# Editing a nanobody against a DUF4286 family protein

A glutamine stands out on this target, with acidic residues on one side of it and a small hydrophobic patch on the other. It belongs to a DUF4286 family protein from Pseudomonadota, and our binder is a 115-residue nanobody. All structures and changes in binding here come from computation, not experiment.

Target: MGDTKTTLVEFVVQGPAPDEWRMVLVEQGPWAPPLDGHLSRLQDRMYGCVEAALDGQLAERFPQSHGQHVVIQIDCYDLPRREVEEFFDRFSQGVFKYPDYRDALVASPFVKTLRFEIAFDADDRT

Starting nanobody: EVQLVESGGGLVQTGDSLRLSCAASGSDFSKYSSAWFRQAPGKQRELVARVFRSGAKFYADFAKVRFTISRDTAKQTVYLQMSSLRPEDTAVYYCAVSDFADRYWGQGTQVTVSS

Backbone model:
């Protein structure tokens, strides 16, 4: 309510392939029930990242990413894995079924491909 | 840093129309995509409509028929035209713009639709 700014992307990394660029979102739990508000906020972040990539904002900040592969990566810490994975699967499989997003992806000169990855906490990290 | 000021909210009757305005200052509007969100009491903030920097538009399902997003680049302003308002449209409406890293929010404007 009182926030004038919310974070979409914590950082960007190149790789592991040299033509691949990752927009990294960090989600730090624990998430207190109900999960609806937390998931809605995450959804807004993910939509924001998709739009910024397709709109050329990533390429403005990182010119070497122009026309290359983009991954929106969500790093999750202390979150309810099952519920978050279900949400992630629905979003990643559905976002480009909306005509406006699909057409934006096809037309974008800034992004060759756009995909999503998710990882969970210290047990899943190296 | 971009600053956003919403206006145009108020108390209206079911069936009325309202036009919300969001004026941007402190940065060039063309650097951002723009959106309207709303938050009803006890509910999560939800997207109403979005316009990409290219001019392409996206609407939430509840808004497709009754609401129109537009922007006037010369005036640095984004609008939400709402028609056929219903009590369930009662909410605080927030303007938002987004760059690569962050989303910036206005303070919101209250829309209250009485039956």
């Amino acid at each position: 309510m009182g926030d004038t700014k919310t974070t979409l992307v914590e950082f960007v990394v190149q790789g592991p392939a040299p033509d691949e660029w990752r927009m990294v979102l960090v989600e730090q739990g624990p998430w207190a029930p109900p999960l609806d508000g937390h998931l809605s906020r995450l959804q807004d972040r993910m939509y924001g990242c998709v739009e910024a990539a397709l709109d050329g904002q990533l390429a403005e900040r990182f010119p070497q990413s122009h026309g290359q592969h983009v991954v929106i990566q969500i790093d999750c810490y202390d979150l309810p894995r099952r519920e978050v994975e279900e949400f992630f699967d629905r979003f990643s499989q559905g976002v480009f079924k909306y005509p406006d997003y699909r057409d934006a992806l096809v037309a974008s000169p800034f992004v060759k491909t756009l995909r999503f990855e998710i990882a969970f906490d210290a047990d899943d990290r190296t | 840093e971009v600053q956003l000021v919403e206006s145009g909210g108020g108390l209206v009757q079911t069936g009325d129309s309202l036009r919300l305005s969001c004026a941007a200052s402190g940065s060039d509007f063309s650097k951002y995509s723009s959106a309207w969100f709303r938050q009803a009491p006890g509910k999560q903030r939800e997207l109403v409509a979005r316009v990409f920097r290219s001019g392409a538009k996206f609407y939430a399902d509840f808004a497709k028929v009754r609401f129109t997003i537009s922007r006037d680049t010369a005036k640095q302003t984004v609008y939400l035209q709402m028609s056929s308002l219903r009590p369930e449209d009662t909410a605080v409406y927030y303007c938002a713009v987004s760059d690569f890293a962050d989303r910036y929010w206005g303070q919101g404007t209250q829309v209250t639709v009485s039956s």

Numbering is sequential along each chain, not by an antibody scheme. In the starting model, CDR2 lies against the target's E51, D55 and Y101, while CDR3 follows its N-terminal stretch and reaches the patch around L58 and F62. Each candidate makes one edit to the template, the best design so far, and replaces it only if it is predicted to bind better.

## 1. R to D at position 103

The R to D variant at position 103 is predicted to bind the target far worse. This CDR3 arginine forms a salt bridge with the target's D44, rests against L8 and makes a backbone hydrogen bond with T6. With aspartate, the model finds no reliable placement for the nanobody, plausibly because the edit sets one negative charge against another. The arginine stays.

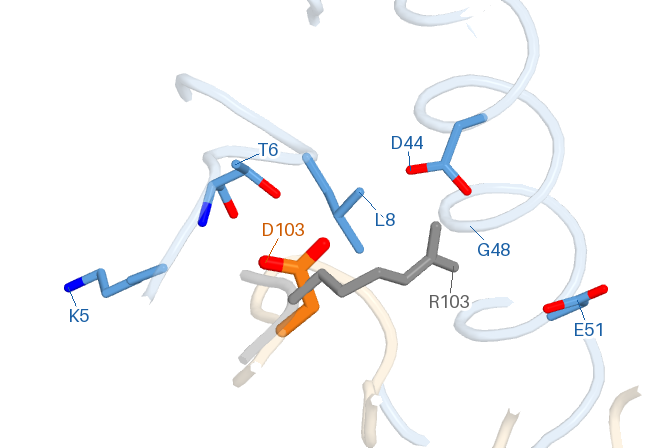
R to D at position 103, with the variant laid onto the earlier pose, the old side chain in gray, the new one in orange, and target residues including T6, L8 and D44 in blue. Throughout, dashed lines are the polar contacts of just the one model drawn; only those that persist from model to model count as bonds in the text.

## 2. R to N at position 53

If we edit R to N at position 53, the nanobody is expected to bind less strongly. The CDR2 arginine forms salt bridges with the target's D55 and E60. Asparagine still touches D55 and keeps a backbone hydrogen bond to it, but has no charge to offer. The nanobody's K31 picks up E60 and its S33 meets E51, apparently too little to compensate. The template is unchanged.

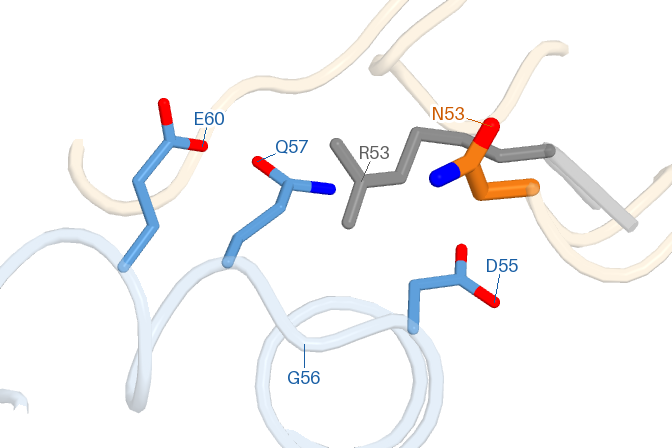
R to N at position 53, beside the target's D55, Q57 and E60.

## 3. F to I at position 58

Introduce F to I at position 58 and you get a predicted improvement in binding. In CDR2, phenylalanine lies against the target's Y98 and Y101, whereas isoleucine meets its D100 and Y101. The nanobody's Y59 gains a backbone hydrogen bond to that D100, and K31 gains one to the target's Q57. Meanwhile, its F100 loses a bond to Q57 and its F52 leaves Y101. The smaller, branched side chain may let the loop settle more comfortably. I58 joins the template.

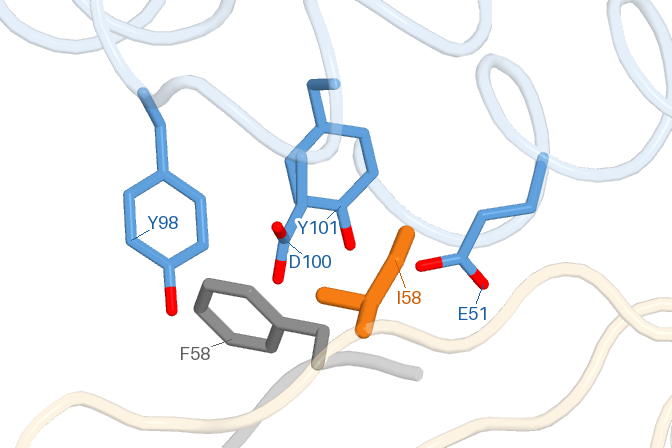
F to I at position 58, with the target's Y98, D100 and Y101.

## 4. D to N at position 102

The D to N variant at position 102 binds about as well in the prediction. Both side chains rest against the target's K5 in this part of CDR3. The aspartate has no salt bridge to K5 in the current template, which may be why its charge is dispensable. The nanobody's K31 loses its bond to Q57 at no evident cost. We keep D102.

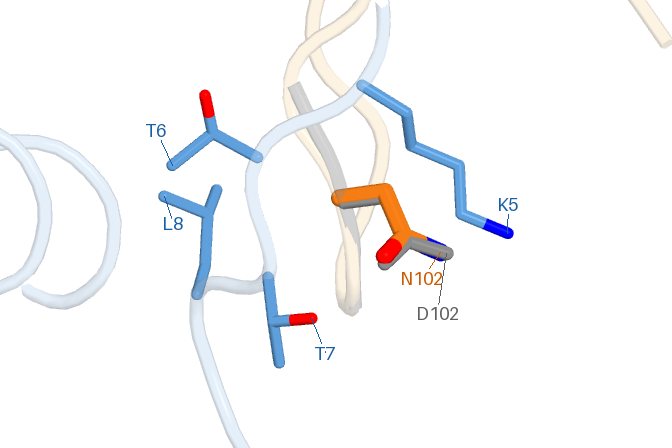
D to N at position 102, along the target's K5 to L8.

## 5. S to K at position 54

Edit S to K at position 54 and the modelled binding is weaker. The CDR2 serine only grazes the target's D55, and the lysine reaches over to F110 without forming a salt bridge. Elsewhere, the target's Q57 trades its bond with K31 for one with F100, and the nanobody's D102 pairs with K5. These contacts do not clearly explain the decline. Serine stays.

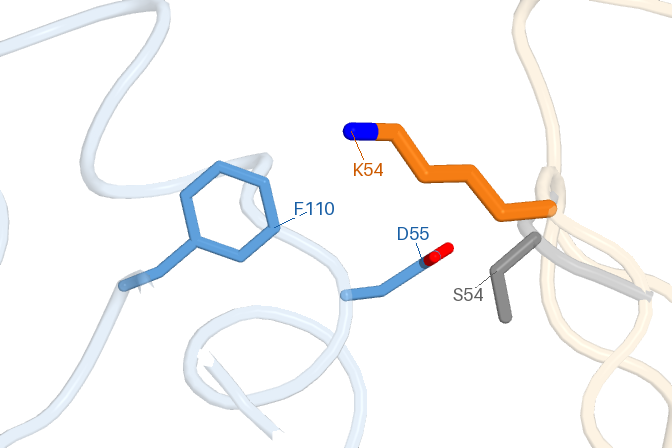
S to K at position 54, near the target's D55 and F110.

## 6. Y to F at position 104

Introduce Y to F at position 104 and there is no real shift in predicted binding. Either ring, at the end of CDR3, lies against the target's K5, so the tyrosine's hydroxyl seems to contribute little. The template keeps Y104.

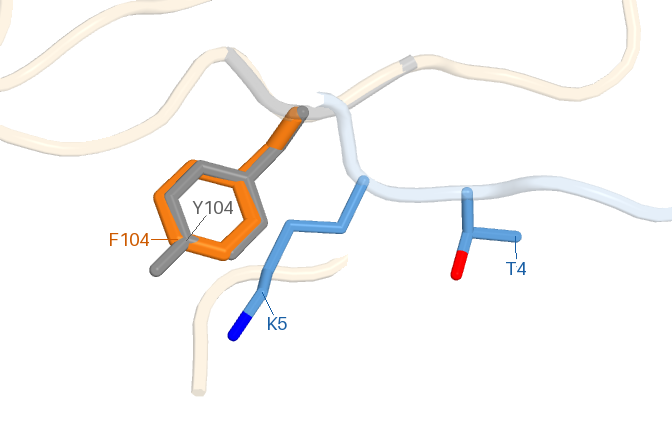
Y to F at position 104, beside the target's T4 and K5.

## 7. R to Q at position 103

The R to Q variant at position 103 is computed to bind far worse. Glutamine touches the target's T6 but loses the backbone hydrogen bond there, along with arginine's hold on L8 and D44. The whole nanobody shifts: its R50 takes over D44, its F52 meets Y47, and its Q44 leaves the target's D36 and S40. Removing the positive charge, even without reversing it, appears to unseat the pose. The edit is dropped.

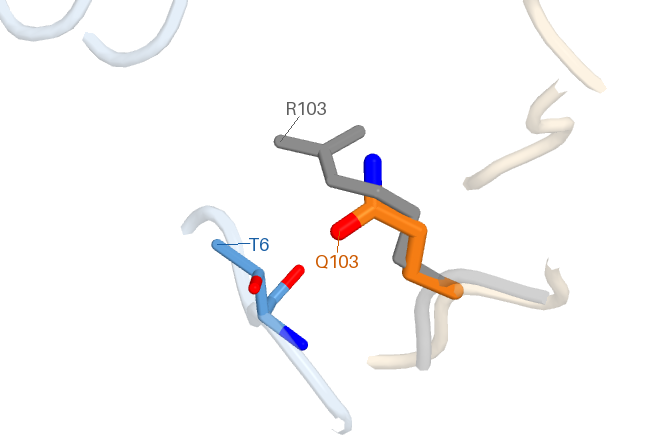
R to Q at position 103, near the target's T6, with the old binder laid onto the new pose.

## 8. R to K at position 103

With R edited to K at position 103, the nanobody is predicted to bind less strongly. Lysine keeps the contacts with the target's T6 and L8 and the salt bridge with D44, but lacks arginine's hydrogen bond to the D44 backbone. The nanobody's K31 and Y59 also lose backbone bonds, while its F100 and D102 gain polar contacts. The drop is smaller than with aspartate or glutamine, suggesting that charge does much of the work and arginine's broad, hydrogen-bonding tip adds to it. R103 remains.

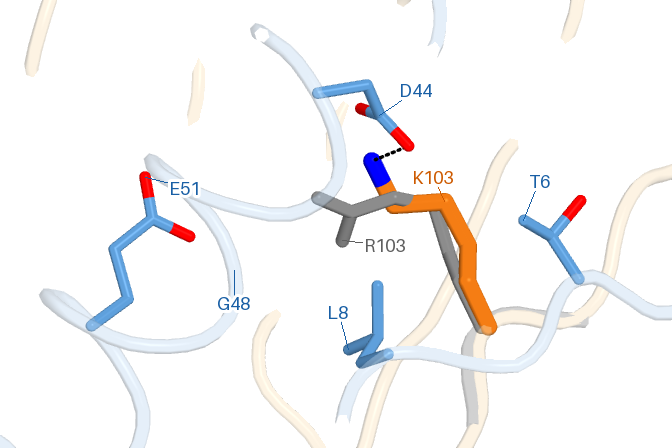
R to K at position 103, with the target's T6, L8, D44 and E51.

## 9. D to N at position 99

Introduce D to N at position 99 and predicted binding declines. Both residues in this CDR3 position only brush the target's L8 and Q57. The nanobody's K31 and S98 lose their backbone bonds to Q57, although F100 gains one and D102 pairs with K5. The aspartate may help shape the loop, or its charge may suit the target's R61, with which it forms a salt bridge in the starting model. It stays.

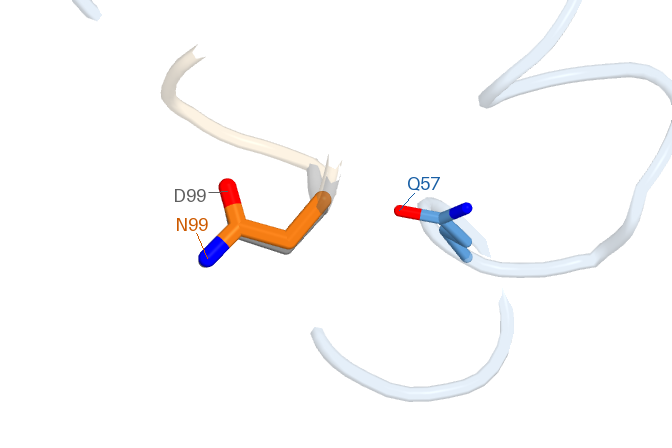
D to N at position 99, next to the target's Q57.

## 10. D to S at position 99

The D to S variant at position 99 is expected to bind worse. Serine, too, makes only glancing contact with the target's L8 and Q57, and a backbone bond to Q57 again passes from the nanobody's K31 to F100. Direct contacts explain little, though both neutral replacements hint that the charge matters. The template keeps D99.

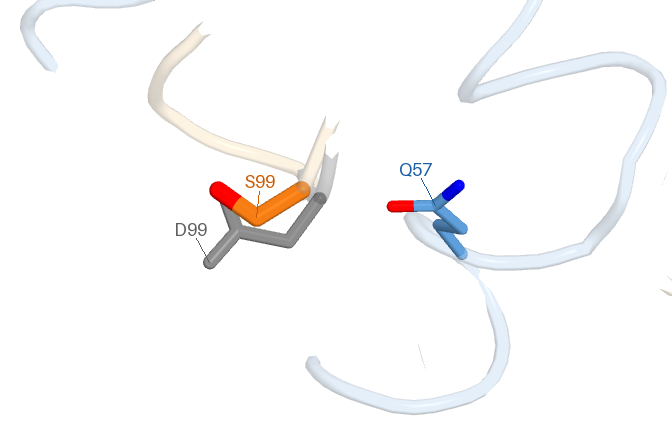
D to S at position 99, next to the target's Q57.

## 11. S to R at position 33

If we edit S to R at position 33, the model has the nanobody binding more strongly. This CDR1 serine hardly reaches the target's D55 and Q57. Arginine stretches along E51 and A52, forms a salt bridge with E51, and hydrogen bonds to Q57 and the backbone of G48. A long, positive side chain seems well suited to this acidic stretch of helix, even though the nanobody's Y59 loses its bond to the target's D100. R33 is carried forward.

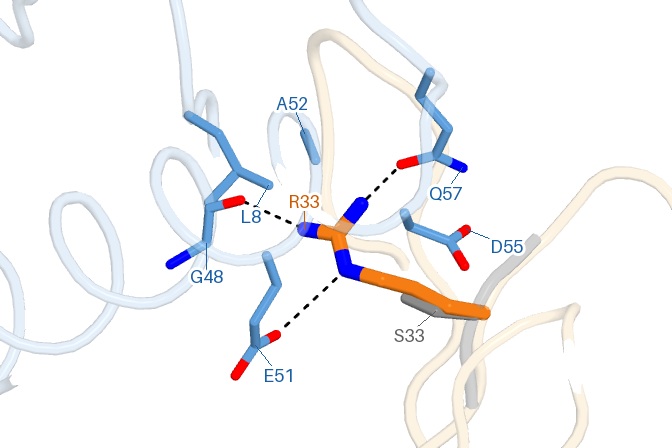
S to R at position 33, among the target's G48, E51, A52, D55 and Q57.

## 12. F to D at position 100

Introduce F to D at position 100 and the computed result is a decline in binding. This CDR3 phenylalanine sits among the target's V9, V12, M23, Q57, L58 and F62. Aspartate keeps only Q57 from that group and forms a salt bridge with R61, as does the nanobody's neighbouring D99. The new charge pairs apparently cannot repay leaving the hydrophobic patch uncovered. The edit is set aside.

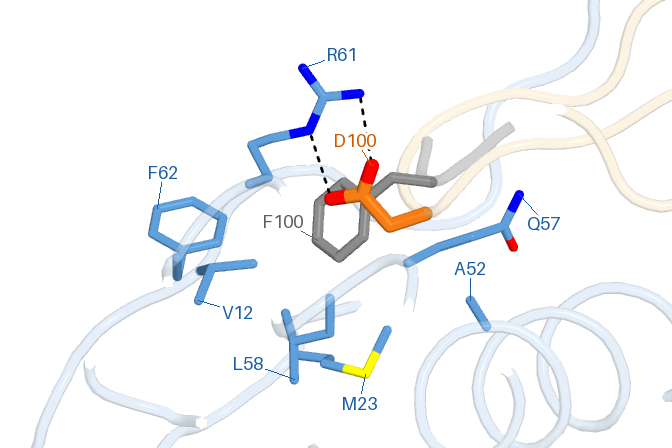
F to D at position 100, with the target's V12, M23, Q57, L58, R61 and F62.

## 13. D to N at position 102

The D to N variant at position 102, now made on the template carrying R33, is predicted to bind about as well. Contact with the target's K5 persists and nothing else changes, further evidence that this charge is optional. D102 stays.

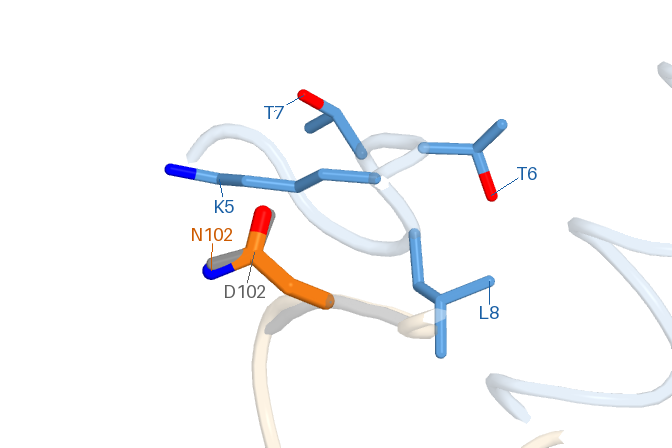
D to N at position 102, beside the target's K5, T6, T7 and L8.

## 14. I to L at position 58

Edit I to L at position 58 and the nanobody is expected to bind less strongly. Leucine meets the same target residues, D100 and Y101, and contacts even appear elsewhere, including a salt bridge from the nanobody's R103 to E51. The contacts therefore do not account for the result. Since isoleucine outdoes both leucine and phenylalanine, its branching close to the backbone may be what fits. We keep I58.

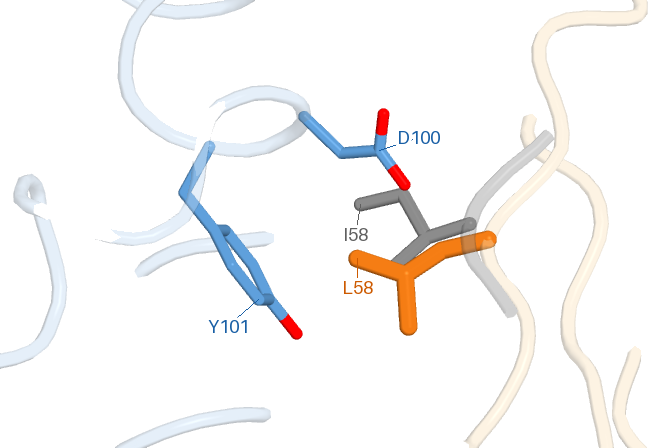
I to L at position 58, against the target's D100 and Y101.

## 15. F to L at position 100

Introduce F to L at position 100 and modelled binding improves. Leucine keeps the target's L58 and F62 and adds R61, while giving up V9, V12, M23 and Q57. A shorter list of partners is not necessarily a poorer fit. Taken with the aspartate result, this suggests that the patch favors a hydrophobic side chain but accommodates leucine more easily than a rigid ring. L100 enters the template.

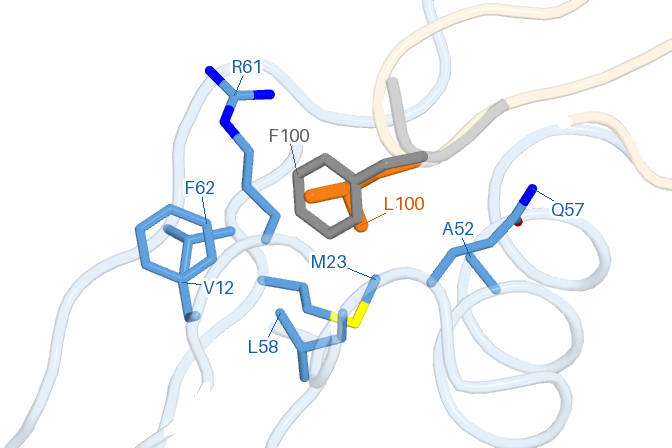
F to L at position 100, with the target's V12, M23, L58, R61 and F62.

## 16. R to L at position 33

The R to L variant at position 33 is predicted to bind worse. Leucine touches the target's E51 and D55, but cannot make arginine's salt bridge with E51 or its hydrogen bonds to G48 and Q57. Arginine's advantage over both serine and leucine probably comes from combining reach with a charged tip. R33 is retained.

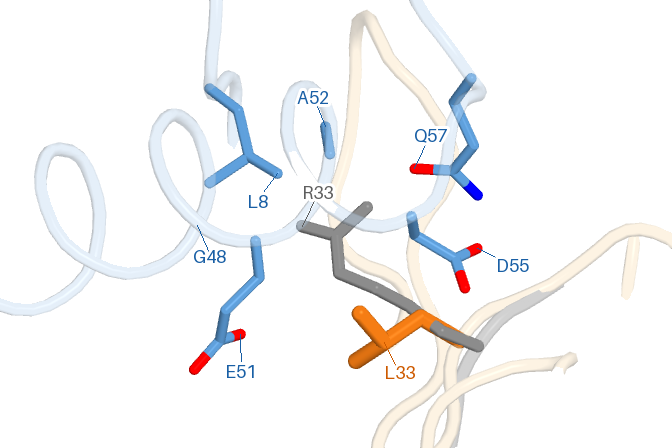
R to L at position 33, near the target's G48, E51, D55 and Q57.

## 17. D to Y at position 99

If we edit D to Y at position 99, the computed binding is far weaker. Aspartate only skims the target's L8, A52 and Q57, while tyrosine lies against Q57 and E60. The nanobody's L100 loses the target's F62 and its A101 loses a backbone bond with V9, despite new polar contacts from L100 and D102. Beyond removing the charge, the bulky ring seems to pull CDR3 out of place. The edit is dropped.

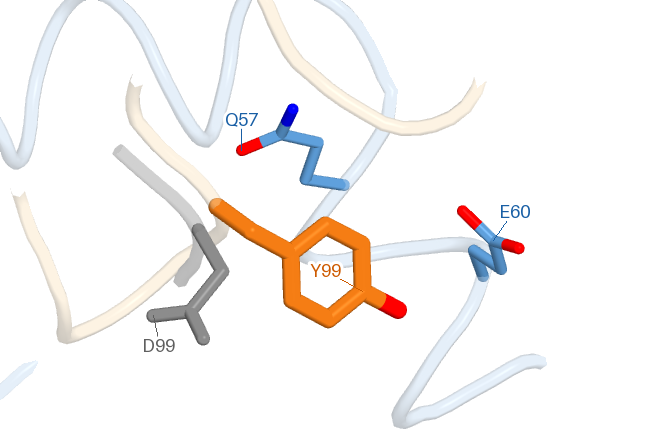
D to Y at position 99, with the target's Q57 and E60.

## 18. S to R at position 98

Introduce S to R at position 98 and you get a steep predicted decline in binding. This CDR3 serine makes a backbone hydrogen bond to the target's Q57. The arginine variant has no dependable pose, so its contacts cannot be read, though there may simply be no room for such a long side chain. Serine stays.

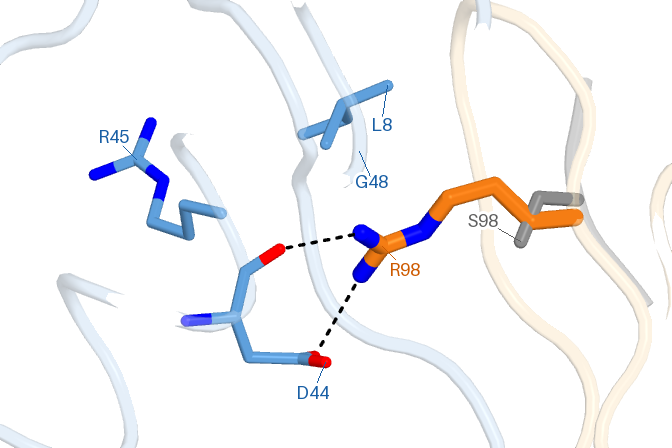
S to R at position 98, near the target's L8, D44, R45 and G48.

## What this target wants

The best design carries three edits: F to I at position 58, S to R at position 33 and F to L at position 100. It is predicted to bind far better than the starting nanobody, and its modelled interface is a confident one.

Final nanobody: EVQLVESGGGLVQTGDSLRLSCAASGSDFSKYRSAWFRQAPGKQRELVARVFRSGAKIYADFAKVRFTISRDTAKQTVYLQMSSLRPEDTAVYYCAVSDLADRYWGQGTQVTVSS

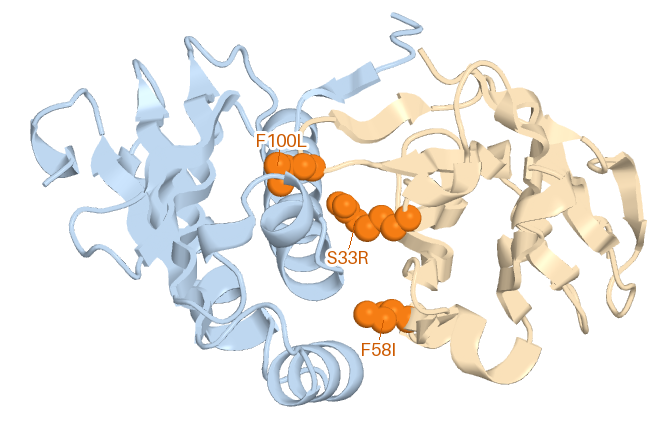
The final complex, with the target in pale blue, the nanobody in pale orange and the side chains that differ from the start as orange spheres.

The predictions favor arginines facing the target's acidic residues: the nanobody's R103 at D44, R33 at E51, and R53 at D55 and E60. Its R50 also pairs with E51, though no candidate tests it. They favor leucine at nanobody position 100, against the target's L58 and F62, and isoleucine at position 58, against the target's Y101. Backbone hydrogen bonds from the nanobody's A101, R103 and W105 hold the target's N-terminal stretch, and those from K31 and S98 hold Q57.

On the nanobody, position 102 tolerates asparagine and position 104 phenylalanine. The predictions argue against replacing the three tested arginines, putting an acid in the hydrophobic patch or lysine at position 54, and above all adding bulk at position 98 or 99. D99 is best left alone, however little of the target it appears to touch.